A phenylalanine on a helix near the N-terminus stood out in this site, with an arginine and a glutamine close by. The target was the non-structural maintenance of chromosomes element 1 homolog from Psyllidae, and the binder was a three-helix miniprotein of 77 residues. Every structure and binding outcome described here was computed, not measured.

Target sequence: MDWTNNHRFFMQYIISHRLIDKTKLEKVHEKIFGENQDLQRTLDSIDTKIPKLGLRFVQKNCESDGSVYYILIPLWYQDSVVSLNAYSEPQLNMFKSIVHKIIEEGEISVAECLHLGGEKLSLKEANDTLVGFIEANYFLRIDDHIRLSILGIHELEPYFKKYFSELLKQCNLCKSGVFYGTSCECGQYYHGYCLQRYRTAGGSDTCPSCS

Starting binder: MSIDELIEKALDRLDVFLKTFEQVIKQAKKGGLSPEEIQKLLQKLFEKYREQNIRMKYKKRFDEYLDDDDDDDDRRR

The predicted pose of the binder on its target:
């Protein structure tokens, strides 16, 4: 496989963004490498380098709408929230409080997020901090509510399993965690995009476990 | 800074990072660190590299370079 300056620039782009929707990644790839170059071939070349950094660059679906993203996450991740070491202690406490609420309720209003800044952050500082969390792609804002982004879900998974195991739900189709999804009266949980794929593949409109 | 200078600086920083990574891995093995300890050290190194990229605003700079020409043309036509 060839390793050119264009591959090095693309790798730096990936490292700088960590969370990139598929359409954007394709557009950036075309700009760097030119038209009619195969993105997957380029990603295969990059994949010879990224695991050496203790990382993986993988394709995942956004929980909210099934949109395809590529994310750069730890290859082995035990109990570290390493990406958060750029934040002060009050900012980190605010982050953890927001995550706790999202795990309990699926989402949280922007107003509630700002109140979770507590006494150590003014409302202005809390707002700037929340904007920073969204810009860092840990959270996704939908109207007046905040959910975990795809990066937040997958990078923080060990933290969730250690501290919130009783609250975690698992999609019965893909076996991954469900933070915002659909439940059945039978007690099963599903990602919306997993149900959509099941139905598209010829499955019924009812719960896969009940049919 | 010109776009050519931005690209060259980004490549230089990646080269330095990869070289530092190799040196740290060699020293960690010489010091007897386990594979798990080495993995945690690699994560710390990567996060320091990301902190530097954040301070250099590379995410914003790359987006401005790669998107402004295409976005303006696409939106207008």
């Amino acid at each position: 496989m060839d390793w050119t300056n264009n591959h090095r620039f693309f790798m730096q782009y990936i490292i700088s963004h960590r969370l990139i929707d598929k359409t954007k990644l394709e557009k950036v790839h075309e700009k760097i490498f030119g038209e009619n170059q195969d993105l997957q071939r380029t990603l295969d070349s990059i994949d010879t380098k990224i695991p050496k950094l203790g990382l993986r660059f993988v394709q995942k679906n956004c929980e909210s709408d099934g949109s395809v993203y590529y994310i750069l996450i730890p290859l082995w991740y035990q109990d570290s929230v390493v990406s958060l070491n750029a934040y002060s202690e009050p900012q980190l406490n605010m982050f953890k409080s927001i995550v706790h609420k999202i795990i309990e309720e699926g989402e949280i209003s922007v107003a509630e997020c700002l109140h979770l800044g507590g006494e150590k952050l003014s409302l202005k500082e809390a707002n700037d901090t929340l904007v920073g969390f969204i810009e860092a792609n840990y959270f996704l804002r939908i109207d007046d509510h905040i959910r975990l982004s795809i990066l937040g879900i997958h990078e923080l998974e060990p933290y969730f399993k250690k501290y919130f195991s009783e609250l975690l739900k698992q999609c019965n189709l893909c076996k991954s965690g469900v933070f915002y999804g659909t439940s059945c009266e039978c007690g099963q949980y599903y990602h919306g995009y997993c149900l959509q794929r099941y139905r598209t593949a010829g499955g019924s409109d009812t719960c896969p476990s009940c049919s | 800074m010109s776009i050519d200078e931005l690209i060259e600086k980004a490549l230089d920083r990646l080269d330095v990072f990869l070289k530092t990574f190799e040196q740290v891995i060699k020293q960690a093995k010489k010091g007897g660190l386990s594979p798990e300890e080495i993995q945690k050290l690699l994560q710390k190194l990567f996060e320091k590299y990301r902190e530097q990229n954040i301070r250099m605003k590379y995410k914003k700079r790359f987006d401005e370079y790669l998107d402004d020409d295409d976005d303006d043309d696409d939106r207008r036509r």

Each variant was made from the working design, meaning the best binder so far, and compared with it. All swaps were in the binder.

The first variant, Y58S/Y65F, changed two tyrosines on helix 3. Y58 had only grazed target Q12 and S16, while Y65 had rested on target F9. Relative to the starting binder, predicted affinity decreased. The variant could not be placed reliably on the target, so no contacts showed which swap was responsible. Both were dropped.

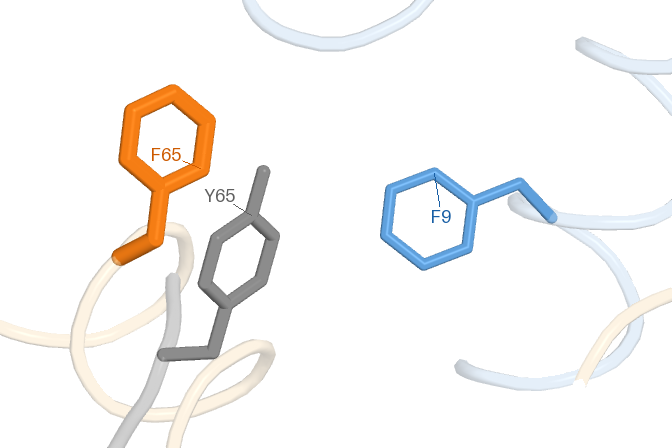
Y65F beside target F9, with the old side chain in gray, the new one in orange and the target in blue. Dashes in these pictures mark polar contacts in a single prediction; the description keeps to bonds found in a majority of the models.

In I7W/L11E/E47V, I7 on helix 1 had touched target F9, and L11 had lain against target N5, R8 and F9, with a backbone hydrogen bond to R8. E47 on helix 2 had met target S83. Once these swaps were in the sequence, modelled affinity was about unchanged, and they were not kept. The binder shifted: W7 covered target N6 and F9, E11 hydrogen-bonded to target N5 but left F9, and V47 reached target L84, N85 and A86. Gains and losses may have cancelled.

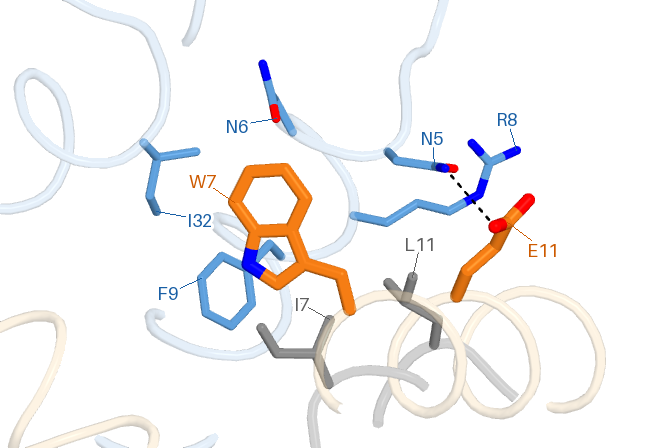
L11E and I7W with target N5, N6, R8, F9 and I32.

Next came A10G/Q39E. A10 on helix 1 had brushed target Q12, and Q39 on helix 2 had leaned on target W76 and hydrogen-bonded to the backbone of target G54. When the pair was introduced, predicted binding declined sharply. No dependable pose emerged. Glycine may have loosened the helix, or glutamate may have lacked a needed hydrogen-bond donor, but the swaps were not tested separately.

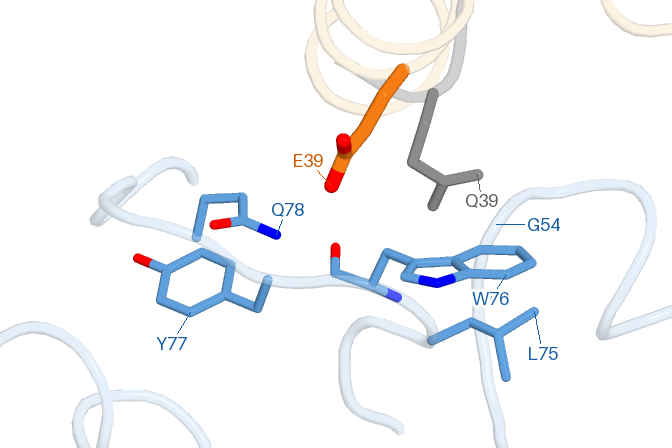
Q39E, with the designs overlaid, near target G54, L75, W76, Y77 and Q78.

L14D/N53M replaced a helix 1 leucine lying against target R8 and a helix 2 asparagine at the fringe of target Q12, I15 and S16. The computed call was that binding was down. The model settled on no clear arrangement. Aspartate might seem a natural partner for arginine, but it offers little to the nonpolar stem of that side chain, which is one possible explanation.

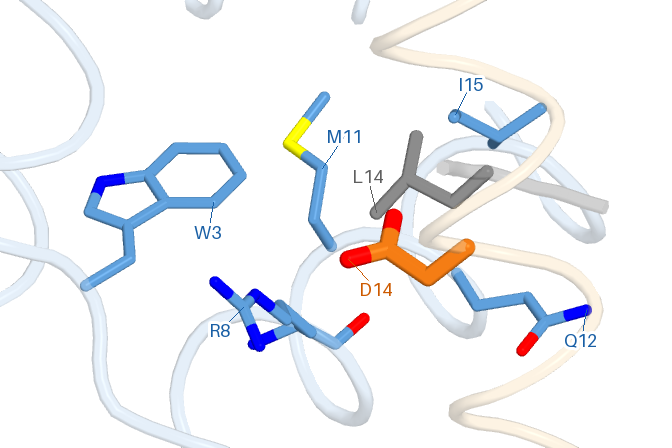
L14D among target W3, R8, M11, Q12 and I15.

In N53S/Y58M/L66E, the first two positions had made only glancing contact. L66 on helix 3 had nestled against target Y13, V28 and K31, with a backbone hydrogen bond to K31. The binder ended up binding worse in the prediction, and its placement was uncertain. A charge on that largely nonpolar patch was a plausible cause, though the other swaps may have contributed.

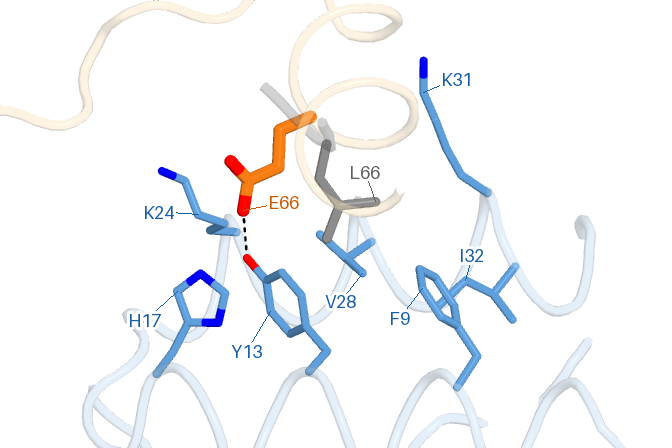
L66E with target F9, Y13, H17, K24, V28, K31 and I32.

F62Y added a hydroxyl to a helix 3 ring that sat among target F9, Q12, Y13 and S16. Predicted binding strength seemed lower than for the working design. There was no trustworthy pose to inspect, but the hydroxyl may have lacked room or a partner in this version of the interface. The starting binder remained the working design.

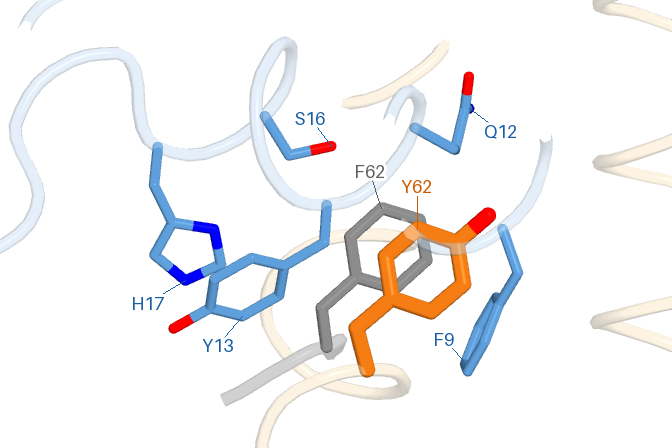
F62Y amid target F9, Q12, Y13, S16 and H17.

K59R/D68P altered a helix 3 lysine that touched target H17 and a loop aspartate with no lasting target contact. Computed affinity increased, and this variant became the working design. In a shifted pose, R59 hydrogen-bonded to target H17, while P68 stayed free of steady contact. Binder R50 and N53 gained hydrogen bonds to the target's I15 backbone and S16, respectively, although binder Y49 lost its bond to target Q12. Arginine's longer reach may have helped, as might a loop stiffened by proline.

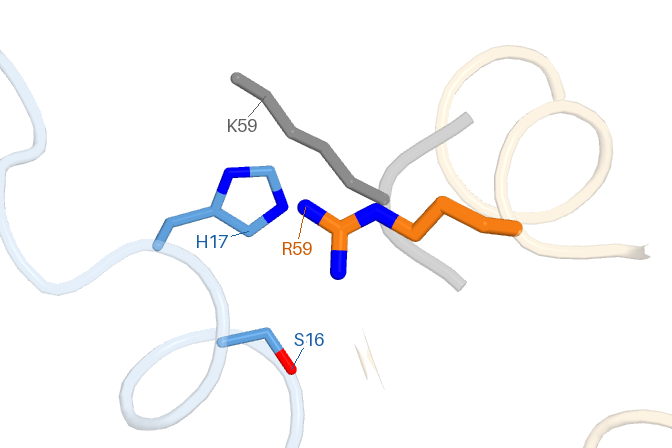
K59R, with the designs overlaid, next to target S16 and H17.

Before I7S/Y65F/R76K, I7 had touched target F9, Y65 had touched target F9 and K31, and R76 in the tail had lacked a steady partner. With these swaps in place, expected affinity was much lower. No reliable pose was found. Thinner nonpolar cover over target F9 could have been the cause, but Y65F had also been part of an earlier setback.

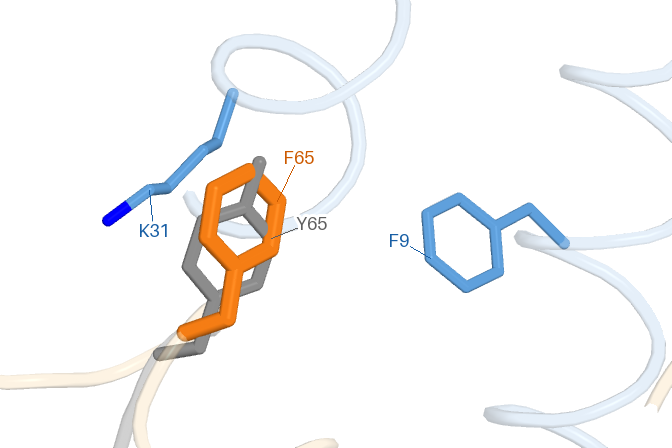
Y65F alongside target F9 and K31.

F46L trimmed a helix 2 residue that had pressed against target I15, L55 and L72. When it entered the working design, modelled binding improved, and the swap was kept. Of those partners, L46 retained only L55, so the contacts alone did not explain the gain. Perhaps the rigid ring had fitted awkwardly, and leucine supplied nonpolar surface with less crowding.

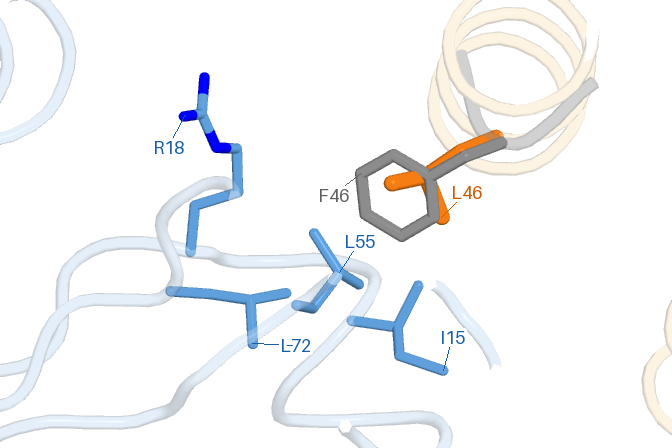
F46L with target I15, R18, L55 and L72.

In L14E/R59H, L14 had been lying against target R8 and M11, while R59 by then only skimmed target H17. Here the prediction put binding far down. The variant had no well-defined position on the target. The result echoed the earlier acid at position 14 and suggested that negative charge was unwelcome there, though the histidine could have shared the blame.

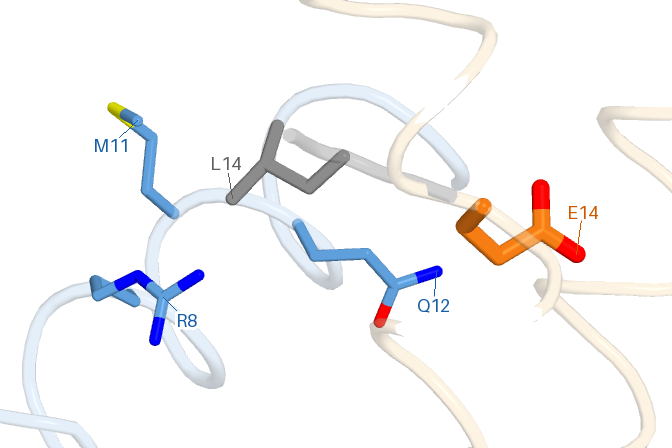
L14E, with the designs overlaid, near target R8, M11 and Q12.

L11I/R50F/F62Y changed all three helices. L11 still met target N5, R8 and F9, and F62 now met only target F9. R50 touched target S16 and bonded to the target's I15 backbone, but also lay against the like-charged target R18. The binder ended up with better predicted binding, and all three swaps were carried forward.

The pose moved, with I11 keeping the same neighbors and F50 spreading over target I15, R18, L55 and L72. That probably relieved charge repulsion while covering a hydrophobic patch. Y62 contacted target F9, Q12, Y13 and S16 and hydrogen-bonded to Q12, as binder Y49 and N53 now did too. Since F62Y alone had been unfavorable, either the new setting suited it or its companions outweighed its cost.

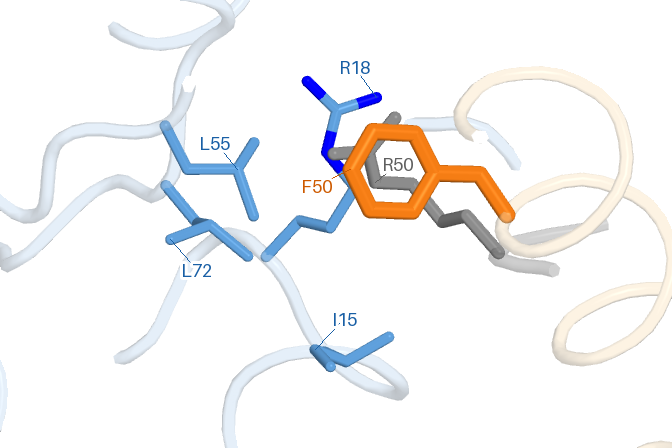
R50F, with the designs overlaid, beside target I15, R18, L55 and L72.

Y62K then replaced that tyrosine in its seat among target F9, Q12, Y13 and S16. Computed binding strength appeared far lower than for the working design, and no convincing pose remained. A flexible, charged lysine presumably could not stand in for the broad face of an aromatic ring.

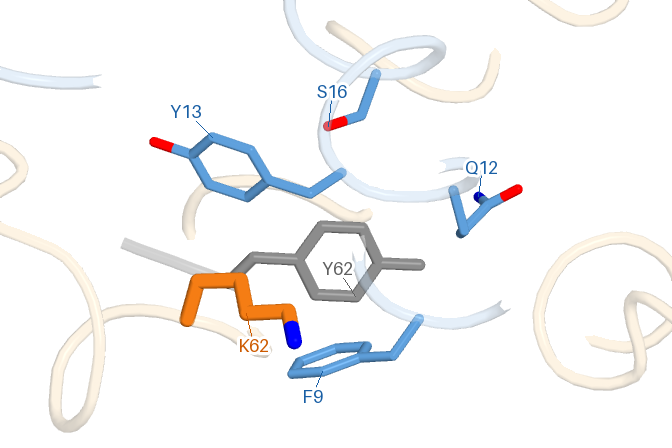
Y62K, with the designs overlaid, among target F9, Q12, Y13 and S16.

L14S put a small polar residue where leucine had rested on target R8 and M11. Predicted affinity decreased greatly. S14 still touched R8 and hydrogen-bonded to its backbone, but lost M11, and binder Y62 lost its bond to target Q12. Serine is uncharged, so the problem shared by the position 14 variants was probably the loss of leucine's nonpolar bulk.

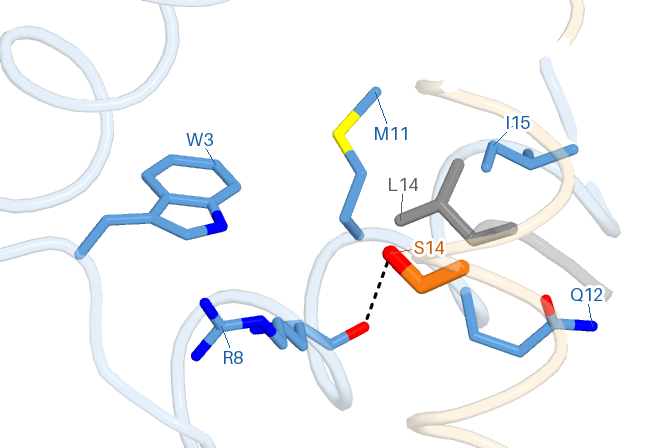
L14S with target W3, R8, M11, Q12 and I15.

R59K restored the original lysine. The arginine had by now been touching target S16 and H17 and hydrogen-bonding to the target backbone at S16 and E135. Once lysine was back, modelled affinity was lower. K59 merely touched H17, and binder Y62 lost contact with target Q12 and Y13. This single swap supported a role for arginine itself, whose branched tip can bridge separate backbone carbonyls.

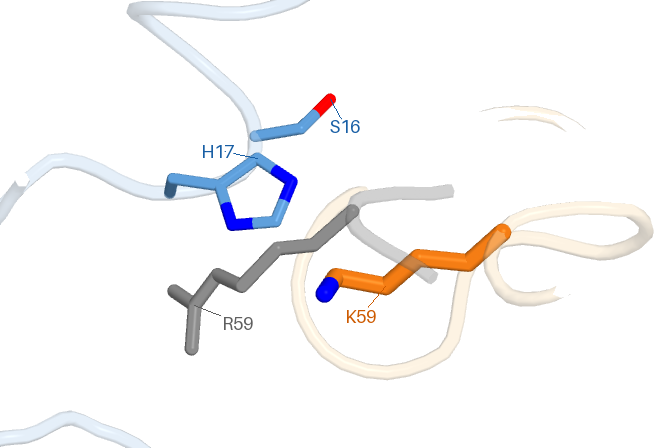
R59K, with the designs overlaid, by target S16 and H17.

A10I enlarged an alanine that now sat against target F9 and Q12. On its introduction, computed binding declined steeply. I10 kept both neighbors, but binder I54 came away from target A136, and binder R59 from target H17 and E135. The branched side chain may have acted as a wedge, disturbing distant parts of the interface.

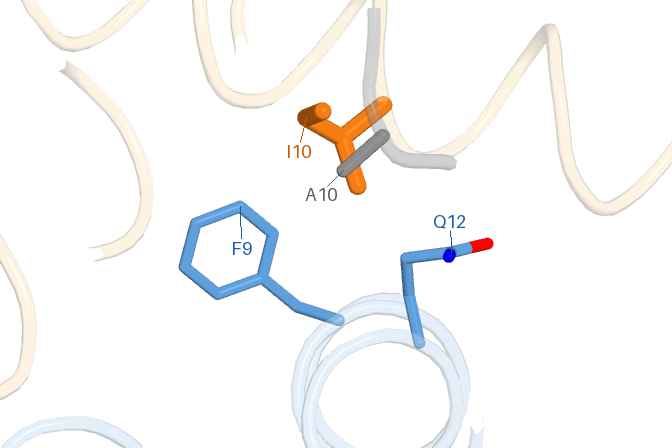
A10I next to target F9 and Q12.

A10L/F50V changed the same alanine along with the ring covering target I15, R18, L55 and L72. The model's call was that binding was down by a wide margin. In an altered pose, L10 touched only target Q12 and V50 only target R18, while binder D74 approached the like-charged target D21. Crowding at position 10 and an uncovered patch at position 50 were both plausible causes.

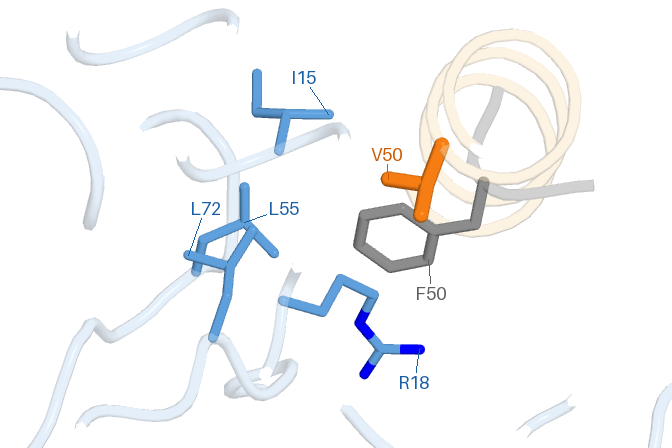
F50V with target I15, R18, L55 and L72.

For L42A/R75Y, L42 on helix 2 had leaned on target W76, and R75 in the tail had held no steady contact. The binder ended up binding better in the model, and this became the working design. A42 still touched W76, while Y75 only grazed target R141. Binder F17 and L46 gained contact with target L53, and binder L14 with target Q12. The smaller residue may have let the helices settle closer, although neither swap was tested alone.

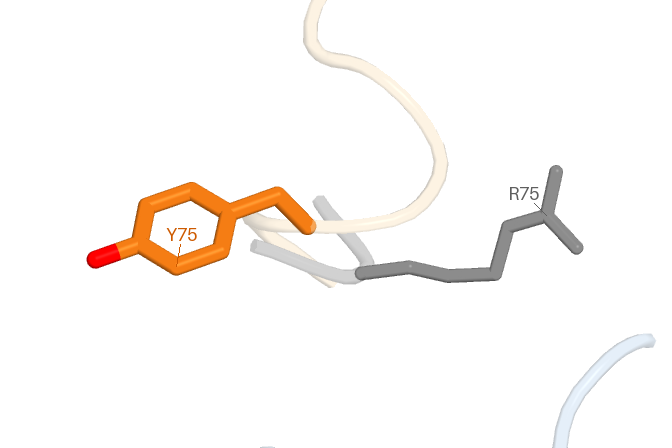
R75Y, with the designs overlaid and no target residue near enough to draw.

In I54Y/Y58D/L66W, I54 on helix 2 had rested on target E135 and A136, Y58 had brushed target S16, and L66 had fitted among target F9, Y13, V28, K31 and I32. Predicted binding strength seemed far below that of the working design. Y54 scarcely reached E135, and D58 had no steady partner. W66 kept most of leucine's neighbors and made a backbone hydrogen bond with target K24, but binder R59 and Y62 lost contacts. The larger rings may have pushed helix 3 out of position, though the new acid could also have mattered.

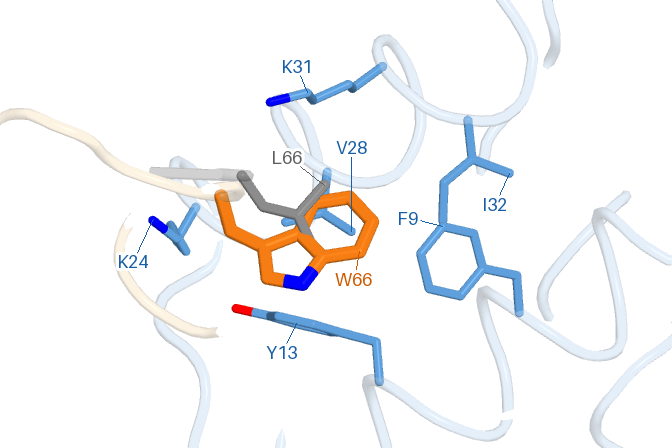
L66W among target F9, Y13, K24, V28, K31 and I32.

The best design overall carried L11I/L42A/F46L/R50F/K59R/F62Y/D68P/R75Y. It was predicted to bind far better than the starting binder, and its interface was modelled with confidence.

Final binder: MSIDELIEKAIDRLDVFLKTFEQVIKQAKKGGLSPEEIQKLAQKLLEKYFEQNIRMKYRKRYDEYLDPDDDDDDYRR

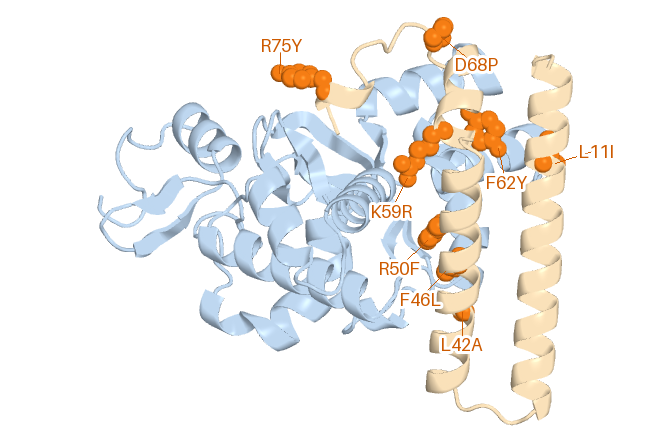
The whole final complex, with the target in pale blue, the binder in pale orange and side chains that differ from the start as orange spheres.

Taken together, the predictions favored nonpolar cover around target F9, supplied by binder I7, A10, I11, Y62 and L66. They preferred a small alanine at binder position 10, leucine at 14 against target R8 and M11, and an aromatic ring at 62, where tyrosine succeeded only alongside other swaps. On helix 2 they favored leucine over phenylalanine at 46 and, within combined swaps, phenylalanine at 50 over target I15, L55 and L72 and alanine at 42 beside target W76. Binder F17, L18 and F21 covered target L53 but were never varied.

Among the polar contacts, the predictions favored arginine at binder position 59, reaching the target backbone at S16 and E135. The best model also had binder Y49, N53 and Y62 hydrogen-bonding to target Q12, with binder D15 paired to target R8 and binder D63, D67 and D70 to target K24. The clearest things to avoid were a polar residue at 14, extra bulk at 10, and lysine at 59 or 62. With less certainty, the predictions also argued against glycine at 10, an acid or a large ring at 66, and a positive charge facing target R18.